Editing a minibinder against a MoaD/ThiS family protein

The target was a MoaD/ThiS family protein from Ectothiorhodospiraceae.

Target sequence: MRVTVSASIMLEDYLPTTESDGQNENSERTITLDLPEASGPLDVMKAAGIPEDAAPLISLNGAVIPRSRQSEQTINEGDHLHFMPSLKGG

Starting binder sequence: HLSPHQRTLIDAWPFVKFNFDVDVADGLSEKELRRPMERNLQKVKVMFGLTDDEVETFRQALLAALRAHLAAQ

Structure prediction before any mutation:
């Protein structure tokens, strides 16, 4: 299945460079990943190159995912995930 | 070049709002939300060098979102 990924500042530099990433620093990059069926948000995070110890917050199609549901959330073809640093652990 | 202040505001608001929204989605009660909200505002103020007026603007926006969330329950 194919999903798209973006990340905010401090995390966007982990994302794979696809070429000419010369946009303004205010623009968020979006990448496309091809993942196995039944992949969850944490599988997407890993495939996007965001380290596990970054422990980011996650949204699915603009809706935030509760921390308790991150491992269980269903991901479908064409979904978009966004990753944001957590302030709770800092 | 964007000014440091303009970049700061554009970067700072999503940090605090997204973190607040996840705490709401985690099921924290109104009482439980206040302390993390203030902690996060303090962190963002320091990280991004916000003025007290900017922090107050962010606080009021978060409180309005909290009121809307509670009214929808």
């Amino acid at each position: 299945m194919r999903v798209t990924v973006s990340a905010s500042i401090m995390l966007e530099d982990y994302l794979p460079t696809t070429e000419s990433d010369g946009q303004n620093e205010n623009s968020e990059r979006t990448i496309t990943l091809d993942l196995p069926e039944a992949s969850g948000p944490l599988d997407v995070m890993k495939a996007a190159g965001i380290p596990e110890d970054a422990a980011p917050l996650i949204s699915l199609n603009g809706a935030v995912i509760p921390r308790s549901r991150q491992s269980e959330q269903t991901i479908n073809e064409g979904d978009h995930l966004h990753f944001m640093p957590s302030l709770k652990g800092g | 070049h964007l000014s440091p202040h303009q970049r700061t505001l554009i970067d700072a608001w999503p940090f605090v709002k997204f973190n607040f929204d996840v705490d709401v989605a985690d099921g924290l009660s109104e009482k439980e939300l206040r302390r993390p909200m203030e902690r996060n505002l303090q962190k963002v103020k320091v990280m991004f060098g916000l003025t007290d007026d900017e922090v107050e603007t962010f606080r009021q926006a978060l409180l309005a979102a909290l009121r809307a969330h509670l009214a929808a329950q």

All structures and effects described here were predicted by computation, and none was checked by experiment.

Trial 1 made the edit V16I in the first helix of the starting binder, where V16 had no consistent contact with the target. The edit was predicted to be helpful, and this design became the running best. I16 just reached the target's L87, and V44 in the binder's second helix now rested against that leucine too. Isoleucine is one carbon larger than valine, so it may have filled out a hydrophobic cradle for L87 between the two helices.

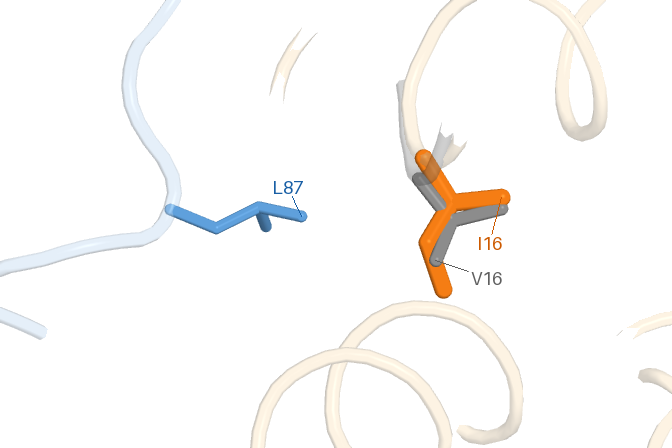
The V16I edit beside target L87, with the old side chain in gray, the new one in orange and the target in blue, as in all the close-ups. These views use one predicted model apiece and draw its polar contacts as dashes; only those that persist from model to model count as bonds in the text.

Trial 2 tried N19F, also in the first helix. The binder's N19 lay against target L57 and L87 and hydrogen-bonded to the backbone of P85 and L87, in a loop near the target's C terminus. The variant was predicted to bind far worse than the running best. It could not be placed reliably on the target, so there were no new contacts to read. An asparagine amide can both donate and accept hydrogen bonds, which suits an exposed stretch of backbone. A phenyl ring cannot replace those bonds, and their loss was a likely cause.

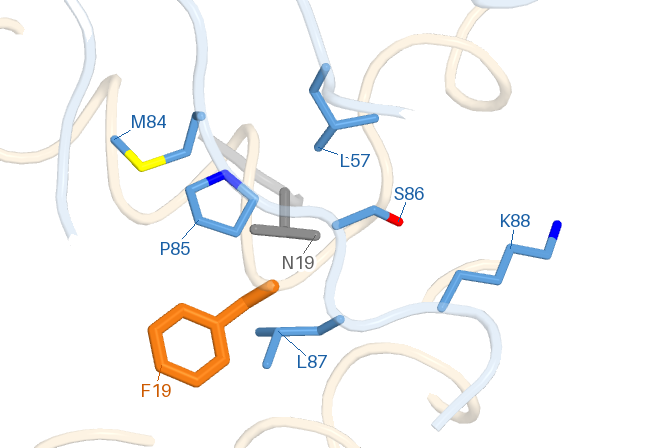
N19F laid onto the earlier design's pose, with target L57, M84 and P85 through K88.

Trial 3 moved one residue back along the helix with F18L. The ring of F18 covered a broad patch on the target's strands, made of L57, I58, S59, H82 and M84, along with V64 in a neighboring loop. This edit was predicted to be very harmful, and no dependable binding arrangement emerged. Leucine is hydrophobic too, but it is smaller and lacks a flat face, so it probably could not span the same patch.

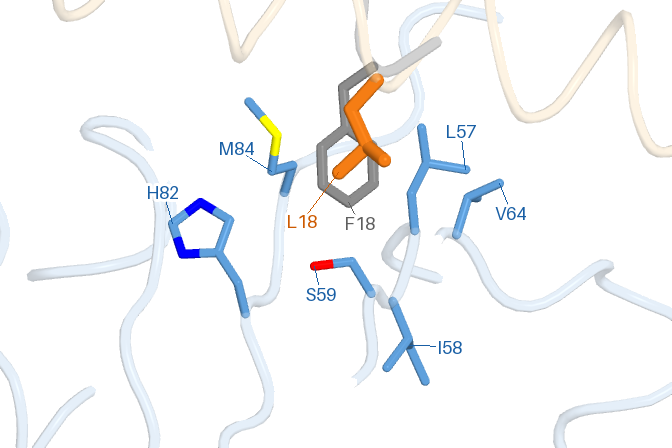
F18L with target L57, I58, S59, V64, H82 and M84.

Trial 4 combined F18I and N19D, replacing both the ring that lay across the target's strands and the amide that bonded to the backbone of P85 and L87. The pair was predicted to bind much worse, and the binder's position on the target was left uncertain. Isoleucine offers less surface than phenylalanine. Aspartate has nearly the shape of asparagine, but it carries a negative charge and normally cannot donate a hydrogen bond from its side chain. Either edit might have been enough, and the trial could not separate them.

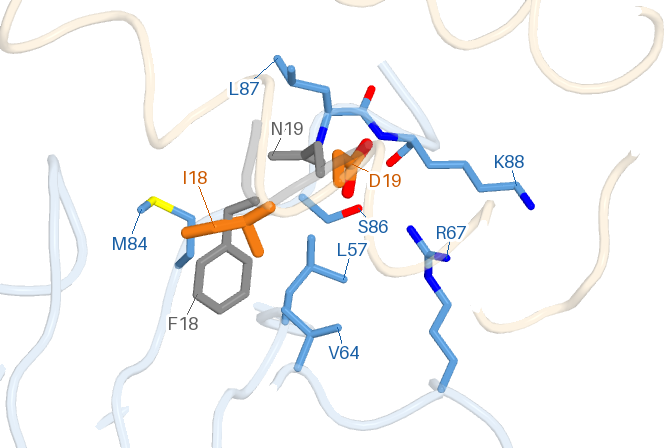
F18I and N19D laid onto the earlier design's pose, with target L57, V64, R67, M84, S86, L87 and K88.

In trial 5 the edit was F15H. In the running best, F15 sat on the first helix against three nonpolar target residues, M84, P85 and L87. The substitution was predicted to be harmful. H15 kept M84 and P85 and picked up M10, but lost L87. Elsewhere, the binder's D11 met target I9 and its M47 met L87. These added contacts did not compensate, perhaps because a polar imidazole gives up favorable interactions with water when it is buried among greasy side chains.

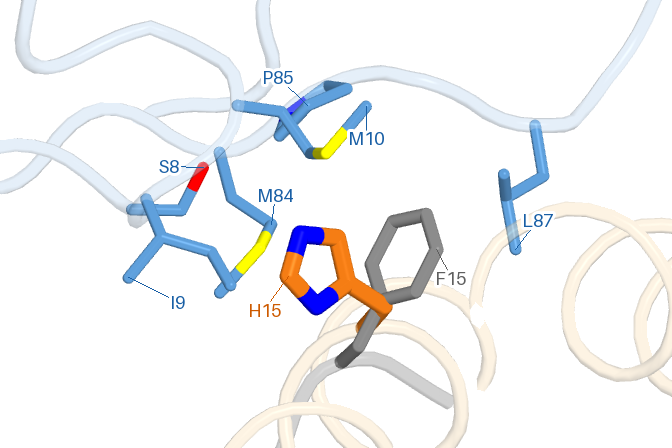
F15H with target S8, I9, M10, M84, P85 and L87.

Trial 6 put N19H in place of the asparagine that touched target L57 and L87 and bonded to the loop backbone. Binding was predicted to be far worse, and the modelled complex was too uncertain to interpret. Histidine can donate and accept hydrogen bonds, but its nitrogens sit in a larger, rigid ring. The result suggested that polarity alone was insufficient here, and that the donor and acceptor also had to be in particular places.

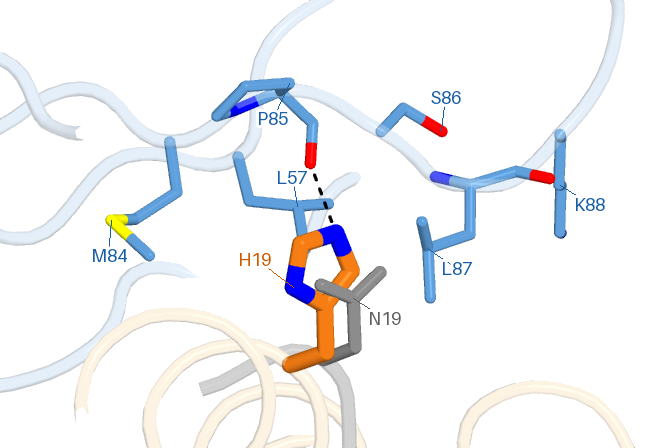
N19H with target L57, M84 and P85 through K88.

Trial 7 changed both helices, with F15K in the first and N40D in the second. F15 had rested on target M84, P85 and L87, and N40 had also touched L87. Together the edits were predicted to be very harmful. No trustworthy complex was obtained. Each edit brought a charge next to a hydrophobic part of the target, where shedding water would be costly, but the blame could not be assigned to one of them.

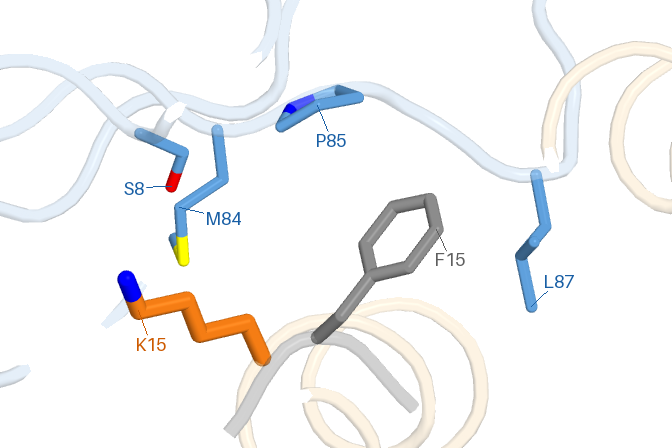
F15K, one of this trial's two edits, with target S8, M84, P85 and L87.

Trial 8 tested N19Y, again replacing the binder's hydrogen-bonding partner for the backbone of P85 and L87. This variant was predicted to bind far worse, with no well-defined placement on the target. Tyrosine has a hydroxyl, but at the far end of a ring, probably well beyond the spot where the short amide had met the loop.

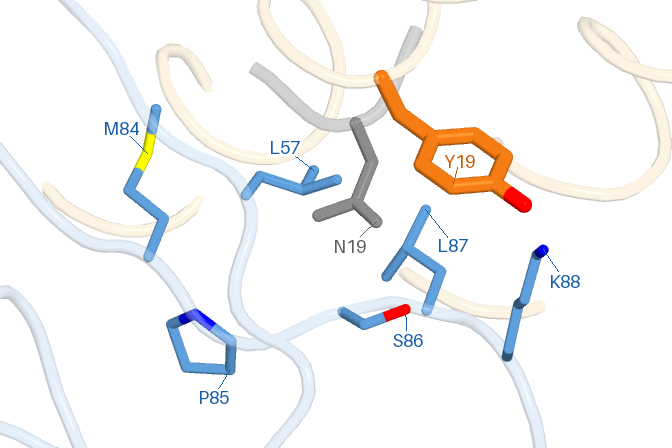
N19Y with target L57, M84 and P85 through K88.

Trial 9 made the edit F18Y, adding a single hydroxyl to the ring that lay among target L57, I58, S59, V64, H82 and M84. The change was predicted to be severely harmful. The way the binder sat on the target became uncertain, so the cause could only be inferred. The hydroxyl may have lacked room, or been buried without a partner. Taken with the leucine result, this pointed to a site that was particular about size and shape as well as hydrophobicity.

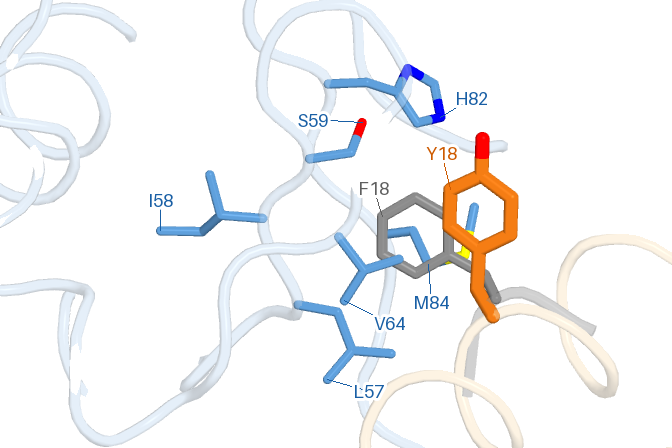
F18Y with target L57, I58, S59, V64, H82 and M84.

Trial 10 paired F15M with V46T. F15 touched target M84, P85 and L87, whereas V46, in the second helix, made no lasting contact with the target. The design was predicted to bind better and became the running best, carrying both edits along with V16I. M15 kept all three of the ring's partners and added M10, while the binder's D11 settled against target I9. T46 stayed out of the interface. Methionine is nonpolar and flexible, so it may have molded to this surface without the cost of burying histidine or lysine. That made F15M the more obvious explanation, although neither edit was tried alone and an indirect effect of V46T remained possible.

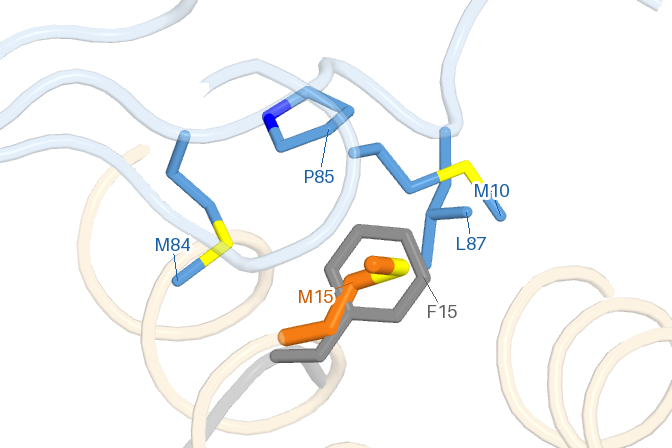
F15M, one of this trial's two edits, with target M10, M84, P85 and L87.

Trial 11 introduced N19L into the new running best, where N19 touched target L57, S86 and L87 and still bonded to the backbone of P85 and L87. The edit was predicted to be very harmful, and it yielded no credible binding geometry. Leucine is close to asparagine in size and branches at the same carbon, so the bulk of a ring was unlikely to be the whole problem at this position. What every replacement had lacked was the neutral amide, with its donor and acceptor on a short side chain.

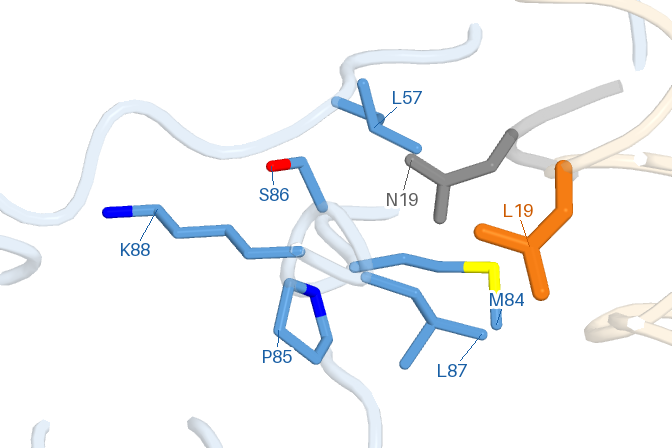
N19L with target L57, M84 and P85 through K88.

Trial 12 made the edit P14N in the first helix, where the proline only grazed target M84. The variant was predicted to bind better, and it took over as the running best. N14 made the same marginal contact with M84. Elsewhere, the binder's I16 now lay firmly against target L87 and its D26 reached P66, while F18 lost H82. The contacts at position 14 did not explain the gain. Proline lacks a backbone NH and tends to distort a helix, so removing it may have let the helix sit a little differently on the target.

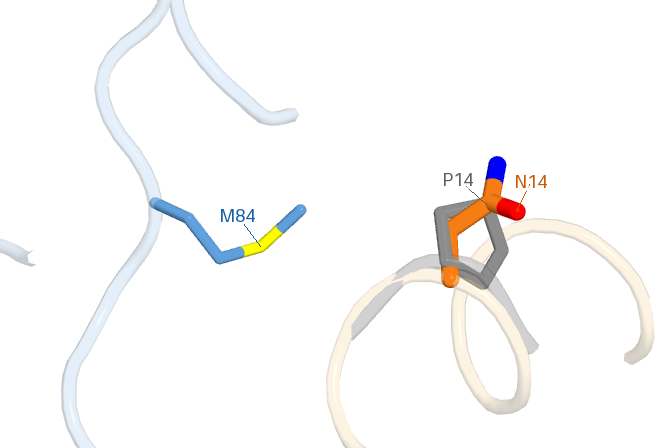
P14N beside target M84.

Trial 13 turned to the second helix with K43N. The binder's K43 lay along target L87 and hydrogen-bonded to the backbone of L87 and G89. The edit was predicted to be harmless but brought no gain, so the running best was kept. N43 lost both hydrogen bonds and only brushed L87 and G90. Those bonds apparently added little, perhaps because the end of the target's chain is flexible and water can satisfy it about as well.

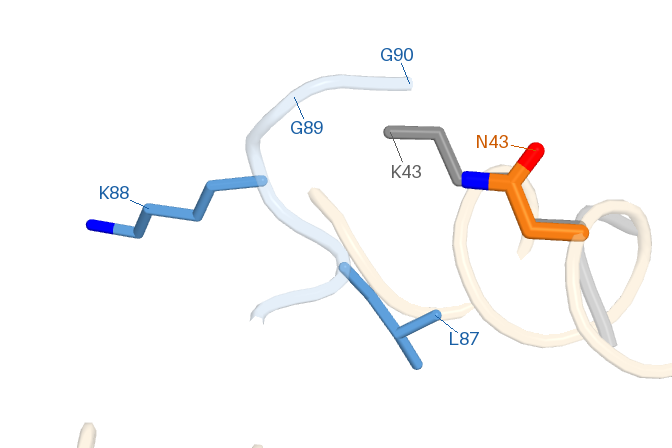
K43N with target L87, K88, G89 and G90.

Trial 14 combined D11E in the first helix with R39E in the second. Both old residues made only glancing contacts, D11 with target I9 and R39 with target K88. The pair was predicted to bind about as well as the running best and was not carried forward. The longer E11 lay more fully against I9, while E39 had no stable contact with the target. A glutamate near a lysine might have been expected to form a salt bridge, but none appeared. Both positions seemed peripheral, though opposing effects could have canceled.

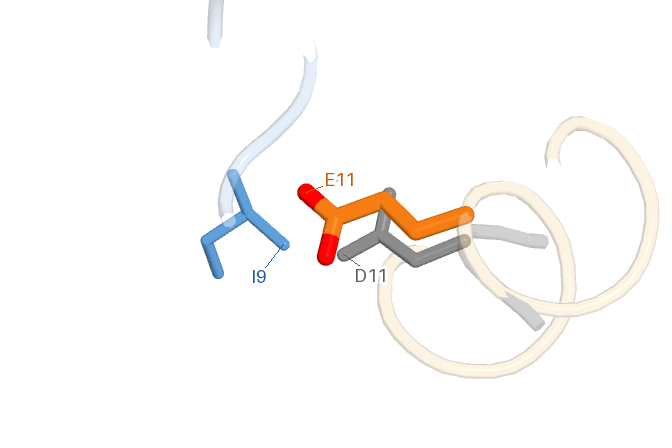
D11E, one of this trial's two edits, beside target I9.

Trial 15 tried K43M, replacing the lysine that touched target L87 and bonded to the backbone of L87 and G89. It was predicted to be harmless, with about the same binding, and the running best stayed as it was. M43 preserved the contact with L87 but made neither hydrogen bond. As with asparagine at this position, the result suggested that the lysine's charge and bonds were dispensable.

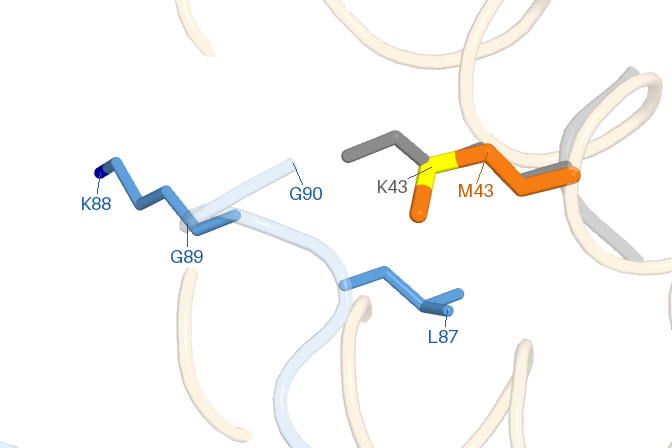
K43M with target L87, K88, G89 and G90.

Trial 16 applied F18L to a running best that now held four edits, and in which F18 touched target L57, I58, S59, V64 and M84. The variant was predicted to bind far worse. This time its contacts could be read, and L18 retained only M84. That supported the earlier inference that leucine could not cover the patch, and the gains made elsewhere did not make up for the missing ring.

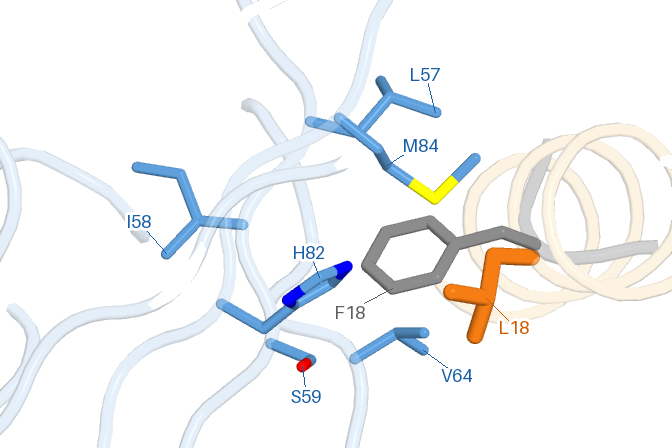
F18L in the later design, with target L57, I58, S59, V64, H82 and M84.

The best design overall was the one from trial 12, carrying P14N, F15M, V16I and V46T. It was predicted to bind far better than the starting binder, and its interface was modelled with confidence.

Final binder sequence: HLSPHQRTLIDAWNMIKFNFDVDVADGLSEKELRRPMERNLQKVKTMFGLTDDEVETFRQALLAALRAHLAAQ

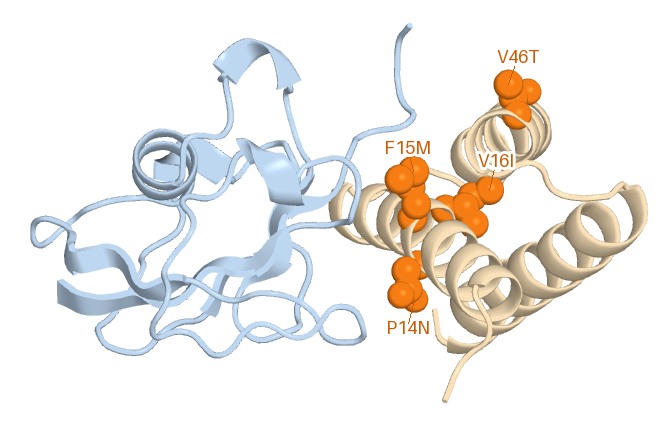
The whole final complex, with the target in pale blue, the binder in pale orange and the side chains that differ from the start as orange spheres.

Against this target, the predictions favored two adjacent anchors on the binder's first helix: phenylalanine at 18, lying across target L57, I58, S59, V64 and M84, and asparagine at 19, bonding to the backbone of P85 and L87. Around them they favored nonpolar side chains, with methionine at 15 against M84, P85 and L87, and isoleucine at 16 joining the binder's V44 against L87. Asparagine was preferred to proline at 14, while 43 was tolerant and 11 and 39 appeared to be.

The modelled interface also included the binder's D21, V22 and A25 along the target loop from V64 to R67, salt bridges from its D23 and D26 to R67, and its M47 against target M10. These positions were never edited, so their importance remained untested. The changes to avoid, according to the predictions, were a smaller aliphatic side chain or an added hydroxyl at 18, loss of the amide at 19, and a polar or probably a charged side chain at 15.